# Editing a nanobody against a DUF4397 domain protein

Our target was a DUF4397 domain-containing protein from Lachnospiraceae: MMDFDQEDYGLIADSEEERSIGPFARVRFMHAASGYGPMNIHVDDLAVNQLNFGTASTFATIPDGFAMVTISSSRMPRVALIRRNMLFPAGSVLTAVIVNSPDGLDLKLIPEL

The starting binder was a nanobody of 124 residues: QVQLQESGGGLVQAGESLRLSCAASGGTSSLKAAGWFRQAPGKEREFVASILLAIDVPYAMDFVKGRFTISRDNSKNTLYLQMNSLKPEDTAVYYCAASRDVVKLRTGEQPDYWGQGTQVTVSS

Folding the sequences together gives this model.
């Protein structure tokens, strides 16, 4: 799963985490692209499979910084519909929304905090 | 407290158009999603369409694809549902809904706020 404890940035976690906990971002994905079937999403080690239209994944913790986001149809998962290097700032909480565009699909970010 | 008031429902013939409005008042700056649901007689309330307010992106269910358009006015306190090519199966009470979480309107969690509903009846 991960090299990190499951601890978040809570104050109580400081007494248990003299070990270093690196900066993180939290992200979830929402499928808002009308007319498209289920989606698969990959961000480094994070995978979301079979994300149905109108639904969202749970939040996942990822390292801060740049990461390649790949989105494909669940029906053809090896064919990228979106492949984009995206910045995930430390401490951010984001909802990444898959939306329609004239070129097919786009990915838009909503900061949650 | 956010208050939602629908208007624009009525009786129309199949193939005609109708535009629903939803006026929002109160603490609307906290809202992140707004949309429309409908409930036909004897059926459960079902999601129709929503706008993600922060990014101004609409999305709608396939059963209304190409026929219904969700939008809002420049003040962003009024939500619209333009309903074209109406069919008898579109007959329902239409509800405006809003939420402080972008995902609540579709994910099976209940929206934070509901309007009182407006009847749409489509006759053959």
């Amino acid at each position: 799963m991960m090299d990190f404890d499951q601890e978040d940035y809570g104050l109580i976690a400081d007494s248990e985490e003299e070990r270093s906990i690196g900066p993180f971002a939290r992200v979830r994905f929402m499928h808002a692209a009308s007319g498209y079937g289920p989606m698969n999403i990959h961000v480094d080690d994070l995978a979301v499979n079979q994300l149905n239209f109108g639904t969202a994944s749970t939040f996942a913790t990822i390292p801060d910084g740049f990461a390649m986001v790949t989105i494909s149809s669940s029906r053809m998962p090896r064919v990228a519909l979106i492949r984009r290097n995206m910045l995930f700032p430390a401490g951010s909480v984001l909802t990444a929304v898959i939306v329609n565009s004239p070129d097919g699909l786009d990915l838009k970010l909503i900061p949650e905090l | 407290q956010v208050q939602l008031q629908e208007s624009g429902g009525g009786l129309v013939q199949a193939g005609e158009s109708l535009r629903l409005s939803c006026a929002a008042s109160g603490g609307t700056s906290s809202l992140k999603a707004a949309g429309w649901f409908r409930q036909a007689p004897g059926k459960e309330r079902e999601f129709v369409a929503s706008i993600l307010l922060a990014i101004d992106v609409p999305y709608a269910m396939d059963f209304v694809k190409g026929r219904f358009t969700i939008s809002r006015d420049n003040s962003k306190n009024t939500l619209y549902l333009q309903m074209n090519s109406l069919k008898p199966e579109d007959t329902a009470v239409y509800y405006c809904a809003a939420s402080r979480d972008v995902v609540k309107l579709r994910t099976g969690e209940q929206p934070d706020y509901w309007g009182q509903g407006t009847q749409v009846t489509v006759s053959s």

The site combined strand residues of the target, including Arg28, Met30, Gly54, Val97, Val99 and Ile110, with loop residues such as Ala32, Phe53 and Glu112. Numbering is sequential along each chain, with no antibody scheme. All structures and binding outcomes here were computed rather than measured.

In the binder's CDR2, Leu52 lay against target Met30 and Val97, Ile55 against Val97, Lys108 and Ile110, Val57 against Val99, and Tyr59 against Met30, Ala32 and Phe53. In CDR3, Val102 met target Thr95, Val103 met Arg28 and Ala56, and Arg106 met Gly54. Salt bridges joined binder Asp101 to target Arg28, and Lys32 in CDR1 to target Glu112.

Each variant was built on the best design so far, which I will call the template.

## CDR2 and binder position 106

The first variant, L52F/A54Y/V57S/D101S, was predicted to destabilize the complex severely. It had no reliable pose, so we can reason only from the old contacts. Aromatic rings may have crowded target Val97 and Ile110, while the serines gave up a nonpolar side chain at Val99 and the charge that had paired with Arg28.

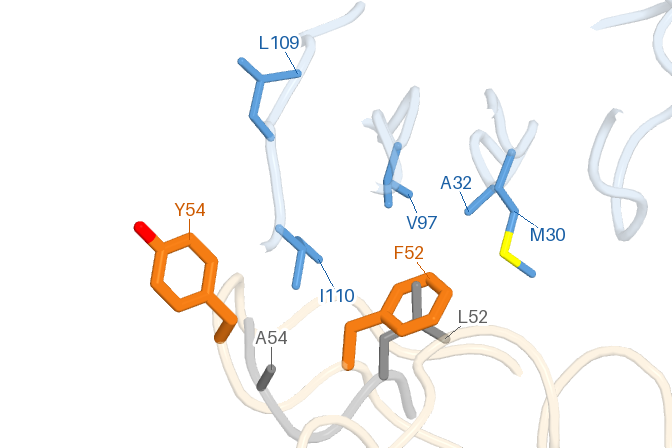
L52F and A54Y near target Met30, Val97 and Ile110, with old side chains in gray, new ones in orange and target residues in blue. These views use one predicted model apiece and draw its polar contacts as dashes; the text follows the consensus of the predictions, so the two can differ.

The predicted affinity of L52I/V57I/L105T/R106N was lower than the template's. Binder Ile57 still reached target Val99, and position 105 remained without a lasting contact. But Ile52 kept only target Met30, binder Ile55 also lost Val97, and Asn106 let go of Gly54. Isoleucine branches nearer the backbone than leucine, which may have loosened the fit around Val97.

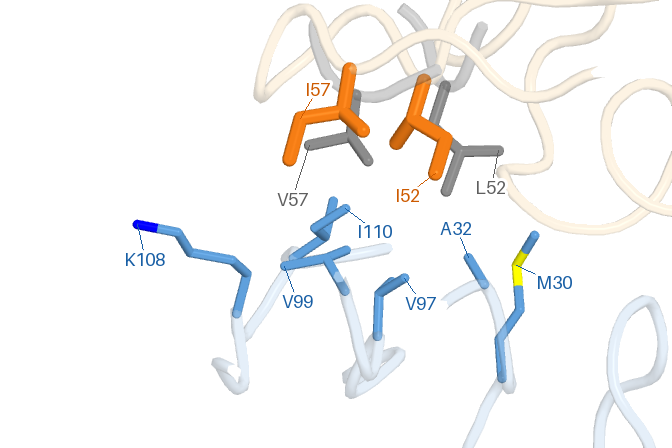
L52I and V57I beside target Met30, Val97 and Val99.

In silico, the affinity of R106T alone declined relative to the template. Threonine only grazed target Met30 and Gly54, whereas arginine had rested against Gly54. A new hydrogen bond from binder Lys32 to the backbone of target Pro111 did not make up the difference. Glycine leaves its backbone open to packing, and threonine was perhaps too short to cover it.

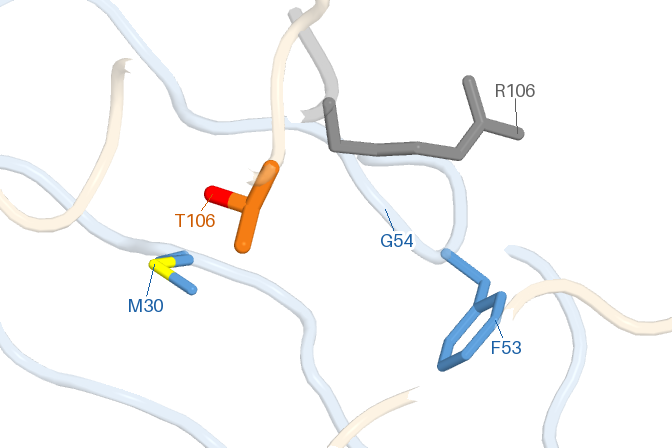
R106T beside target Met30, Phe53 and Gly54.

## Binder Tyr59 and the salt bridge to target Arg28

Next came L52M/Y59I/D101T/R106Q, a large regression in predicted binding. The binder could not be placed with confidence. It had lost both the ring that lay on target Met30, Ala32 and Phe53 and the acid facing Arg28. Either loss could have mattered, as could the edits at 52 and 106.

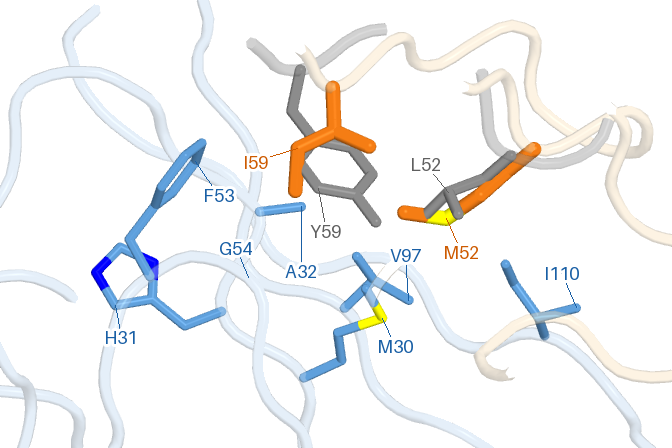
Y59I and L52M with target Met30, Ala32, Phe53 and Val97.

V57G/P58D/Y59T/D101L strongly destabilized the modelled complex, again leaving no trustworthy pose. The same ring and acid were gone, and glycine offered no side chain to target Val99. Replacing binder Pro58, which had only brushed target Ala32, right beside a new glycine may also have made the backbone too flexible.

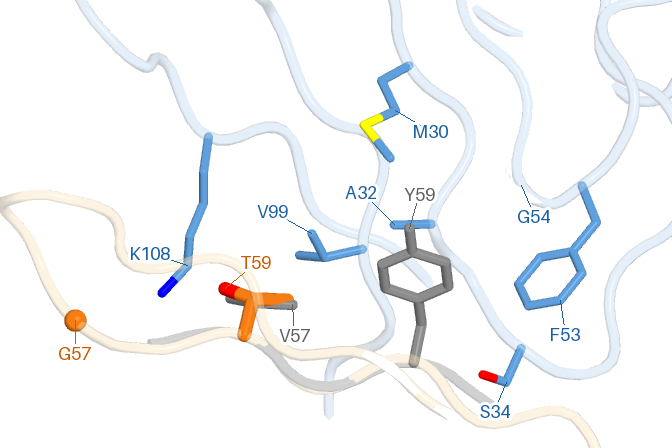
Y59T and V57G, laid onto the earlier design's pose, near target Met30, Phe53 and Val99.

## The middle of CDR3

For I55L/V57D/V102E/T107F, computed affinity was far lower than the template's. The binder shifted. Leu55 kept the contacts of isoleucine, and Phe107 settled on target Met30, Ala32, Phe53 and Gly54, where threonine had only skimmed the surface. Meanwhile binder Tyr59 lost Met30 and Ala32, and Leu52 lost Val97, as though the new ring competed with CDR2.

The acids had awkward neighbours. Asp57 hardly reached the nonpolar target Val99. Glu102 traded valine's packing against target Thr95 for a salt bridge with Arg28, but sat near the like charge of Glu112.

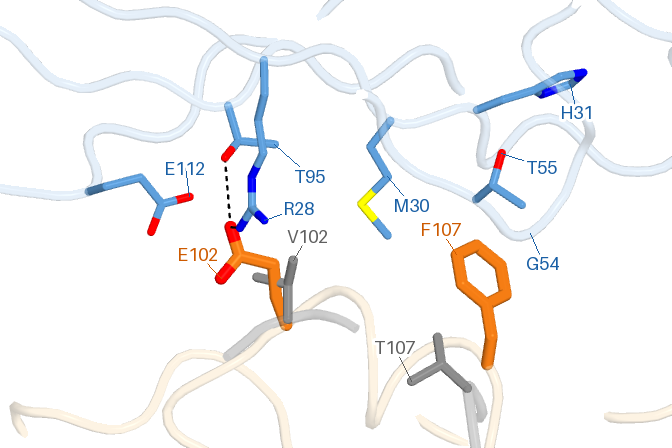
T107F and V102E, with the old binder laid onto the new pose, near target Arg28, Met30, Gly54 and Glu112.

With K104L, predicted affinity improved over the template. Neither lysine nor leucine held a steady contact with the target, so direct packing did not explain it. The neighbours changed instead: binder Val102 and Val103 gained target Met30, and Leu105 gained Gly54, while Val103 left Arg28 and Arg106 left Gly54. Leucine may have altered how the loop sat. This variant became the template.

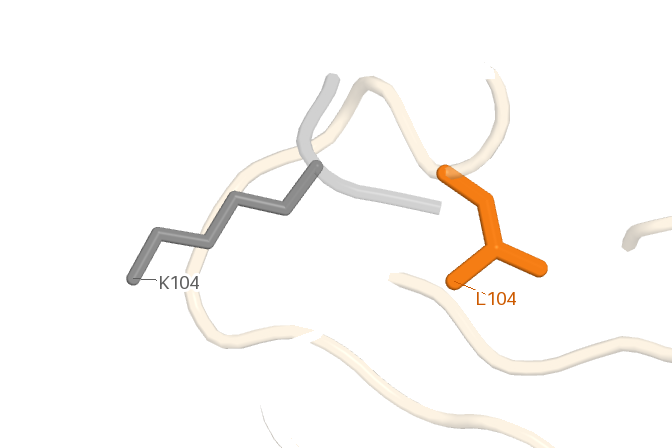
K104L, with no target residue close enough to be drawn.

## Around target Met30 and Ile110

Then came L52W/I55T/Y59M/V102T, a steep drop in predicted binding from the new template. No dependable pose emerged. The threonines put hydroxyls where binder Ile55 and Val102 had both touched target Ile110, a likely mismatch with that nonpolar side chain. Tryptophan may have been too bulky at 52, and methionine lacked the flat ring at 59.

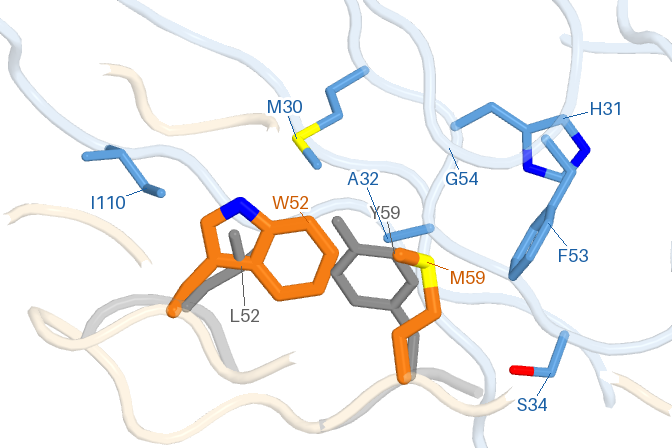
Y59M and L52W, laid onto the earlier design's pose, near target Met30, Phe53 and Ile110.

A54I/I55F/V57K/V102L was computed to destabilize the complex greatly, and its placement was uncertain. Binder positions 54, 55 and 102 had all bordered target Ile110, and enlarging them together plausibly overfilled that space. Lys57 also brought a charge to where valine had met target Val99.

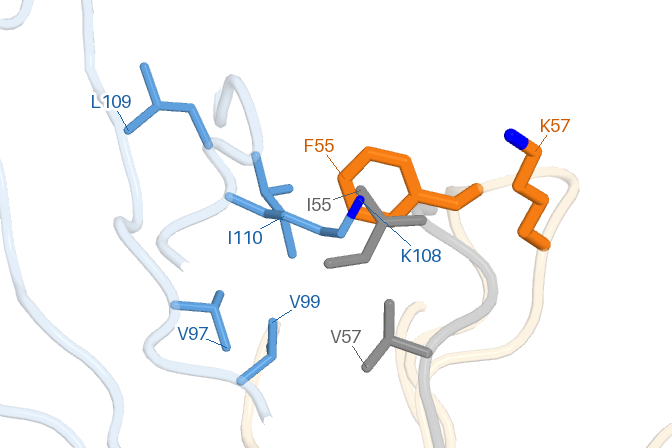
I55F and V57K, laid onto the earlier design's pose, beside target Val97, Val99, Lys108 and Ile110.

The expected affinity of K32N/Y59L/V102Y/T107Y was much lower than the template's. Without a credible pose, the causes remained guesses. Asn32 could not keep the salt bridge to target Glu112, Leu59 removed the ring beside Phe53, and the new tyrosines added bulk, notably where a compact valine had fitted against target Met30 and Ile110.

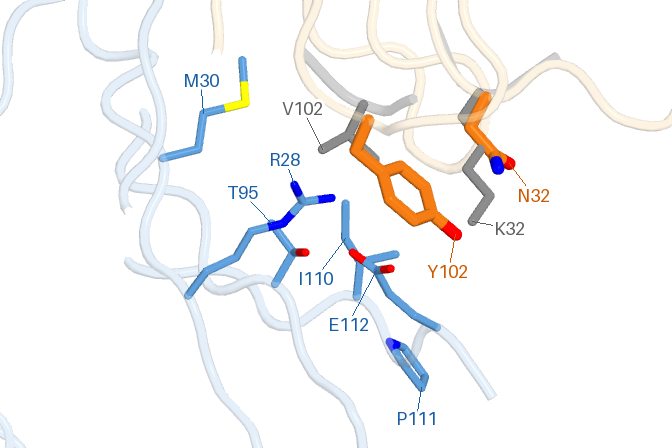
V102Y and K32N near target Arg28, Met30, Ile110 and Glu112.

## Binder position 59 and the flanks of CDR3

In silico, the affinity of Y59F/R100G/D101N/P111A improved over the template. The pose shifted, and Phe59 lay on target Ala32, Phe53 and Gly54, having left Met30. Binder Leu52 gained target Ile110, while Val102 gained a backbone hydrogen bond to Arg28 and packing against Glu112. Positions 100 and 111 had no lasting contact before or after, though they may have reshaped the loop.

Notice what was given up. The salt bridges from binder positions 101 and 32 disappeared, along with Ala60's backbone hydrogen bond to target Ser34 and Met61's contact with Phe53. The new fit apparently outweighed those losses. All four edits joined K104L in the template.

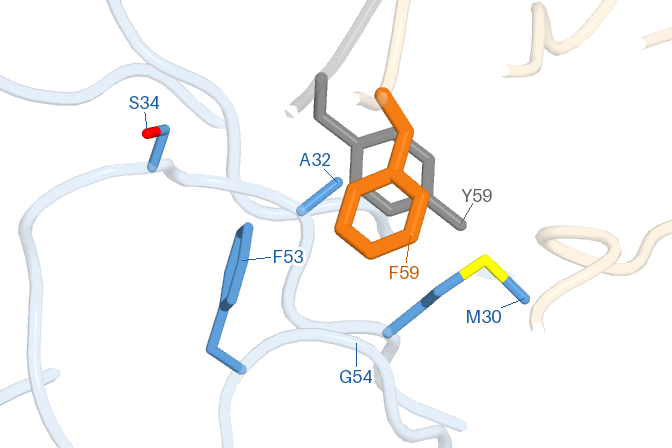
Y59F among target Met30, Ala32, Phe53 and Gly54.

The single edit G108D was a major step back in predicted binding. Binder Gly108 had held no steady contact, and the variant had no reliable pose, so contacts offered no explanation. Perhaps the loop needed glycine's backbone freedom, or could not accommodate a charge there.

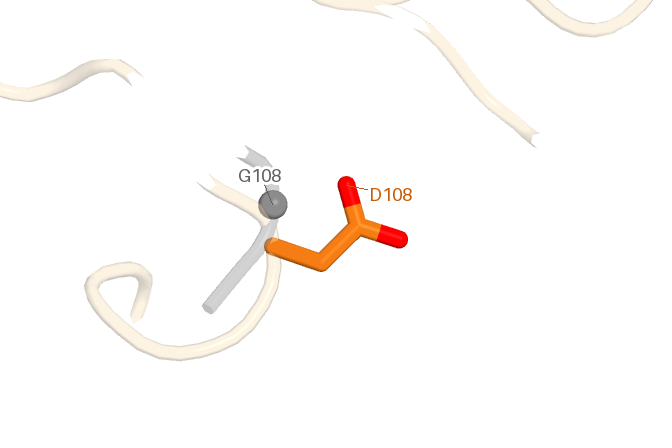
G108D, with no target residue near enough to appear.

F59Y, which restored the tyrosine, sharply destabilized the modelled complex. The ring kept target Phe53 and Gly54 but lost Ala32, while binder Leu104 gained target Thr55. This isolated one of the four earlier edits and showed that phenylalanine mattered in this template. The hydroxyl had been accommodated in the earlier pose, but seemingly fitted poorly in the shifted one.

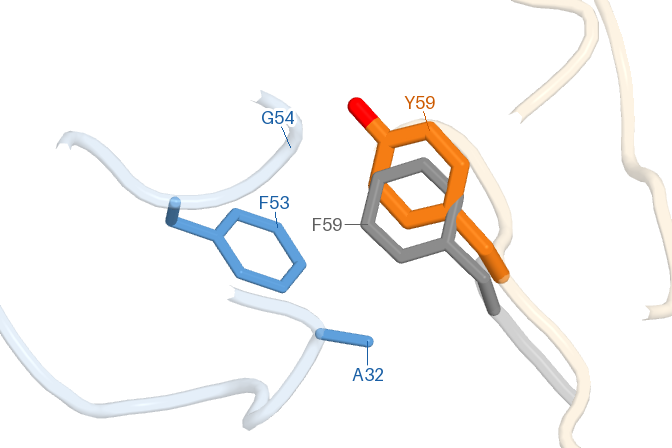
F59Y beside target Ala32, Phe53 and Gly54.

## The patches at target Val97 and Gly54

For I55W/V57I/F59R/R106Y, predicted affinity was far below the template's, with no convincing pose. Arginine put a charge where phenylalanine had covered target Ala32 and Phe53. Large rings replaced binder Ile55, over target Val97, and Arg106, over Gly54. These seemed likelier causes than the modest V57I, although none was tested alone.

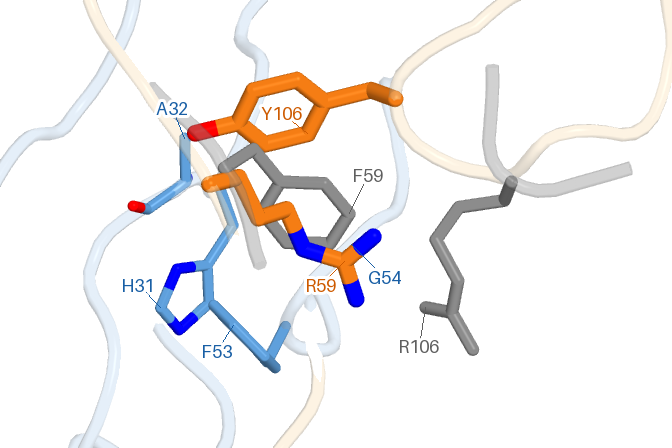
F59R and R106Y, laid onto the earlier design's pose, near target Ala32, Phe53 and Gly54.

With L52Y, computed affinity declined steeply relative to the template. Leucine had nestled against target Val97 and Ile110, whereas the tyrosine variant could not be reliably positioned. A rigid ring was probably too large there, a reading consistent with the earlier variants that carried Phe52 or Trp52 among other edits.

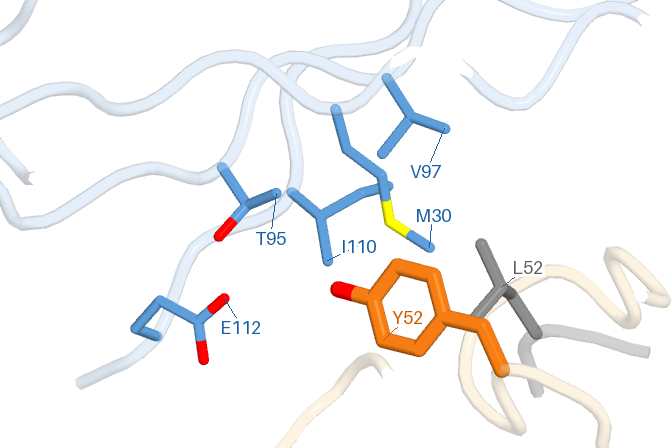
L52Y near target Met30, Val97 and Ile110.

F59Y/L104F/R106T/D112A was a large regression in predicted binding and gave no secure pose. It repeated two edits that had each been unfavorable alone. It also enlarged binder Leu104, which by now lay on target Met30 and Gly54, and replaced binder Asp112, which had no steady contact. The effects of those two edits could not be separated from the rest.

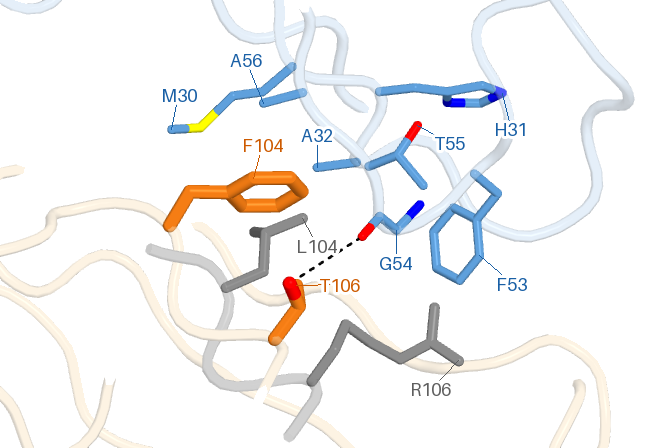
L104F and R106T beside target Met30, Phe53, Gly54 and Thr55.

## The whole interface

The best design overall carried Y59F/R100G/D101N/K104L/P111A: QVQLQESGGGLVQAGESLRLSCAASGGTSSLKAAGWFRQAPGKEREFVASILLAIDVPFAMDFVKGRFTISRDNSKNTLYLQMNSLKPEDTAVYYCAASGNVVLLRTGEQADYWGQGTQVTVSS

Its predicted binding was far better than that of the starting nanobody, and its interface was modelled with confidence.

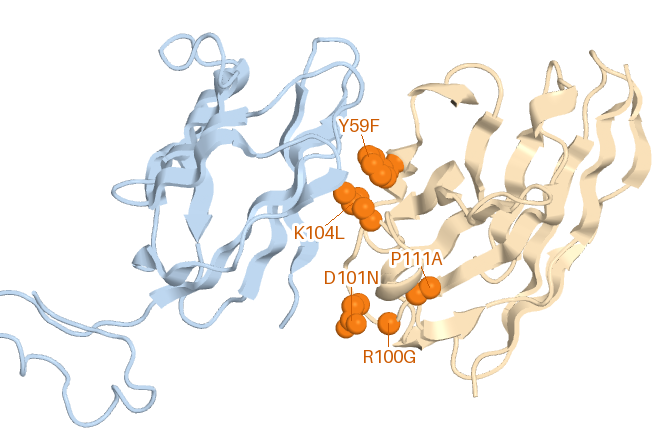
The final complex, with the target in pale blue, the binder in pale orange and side chains that differ from the start as orange spheres.

So what did this target want? The predictions favored a largely nonpolar binder surface with closely fitted side chains. In CDR2, that meant aliphatic Leu52 and Ile55 over target Val97 and Ile110, small Ala54 beside Ile110, and Val57 on Val99. At binder position 59, the final pose favored phenylalanine over tyrosine against target Ala32, Phe53 and Gly54.

In CDR3, they favored compact Val102 against target Thr95, Ile110 and Glu112, with a backbone hydrogen bond to Arg28. Nonpolar Leu104 covered target Met30 and Gly54, and long Arg106 also reached Gly54. The starting salt bridges proved dispensable in this arrangement.

The clearest things to avoid in the binder, from single edits, were tyrosine at 52, tyrosine at 59 in the final pose, threonine at 106 and aspartate at 108. Less directly, the combined edits argued against charges or bulky rings where small nonpolar side chains already fitted.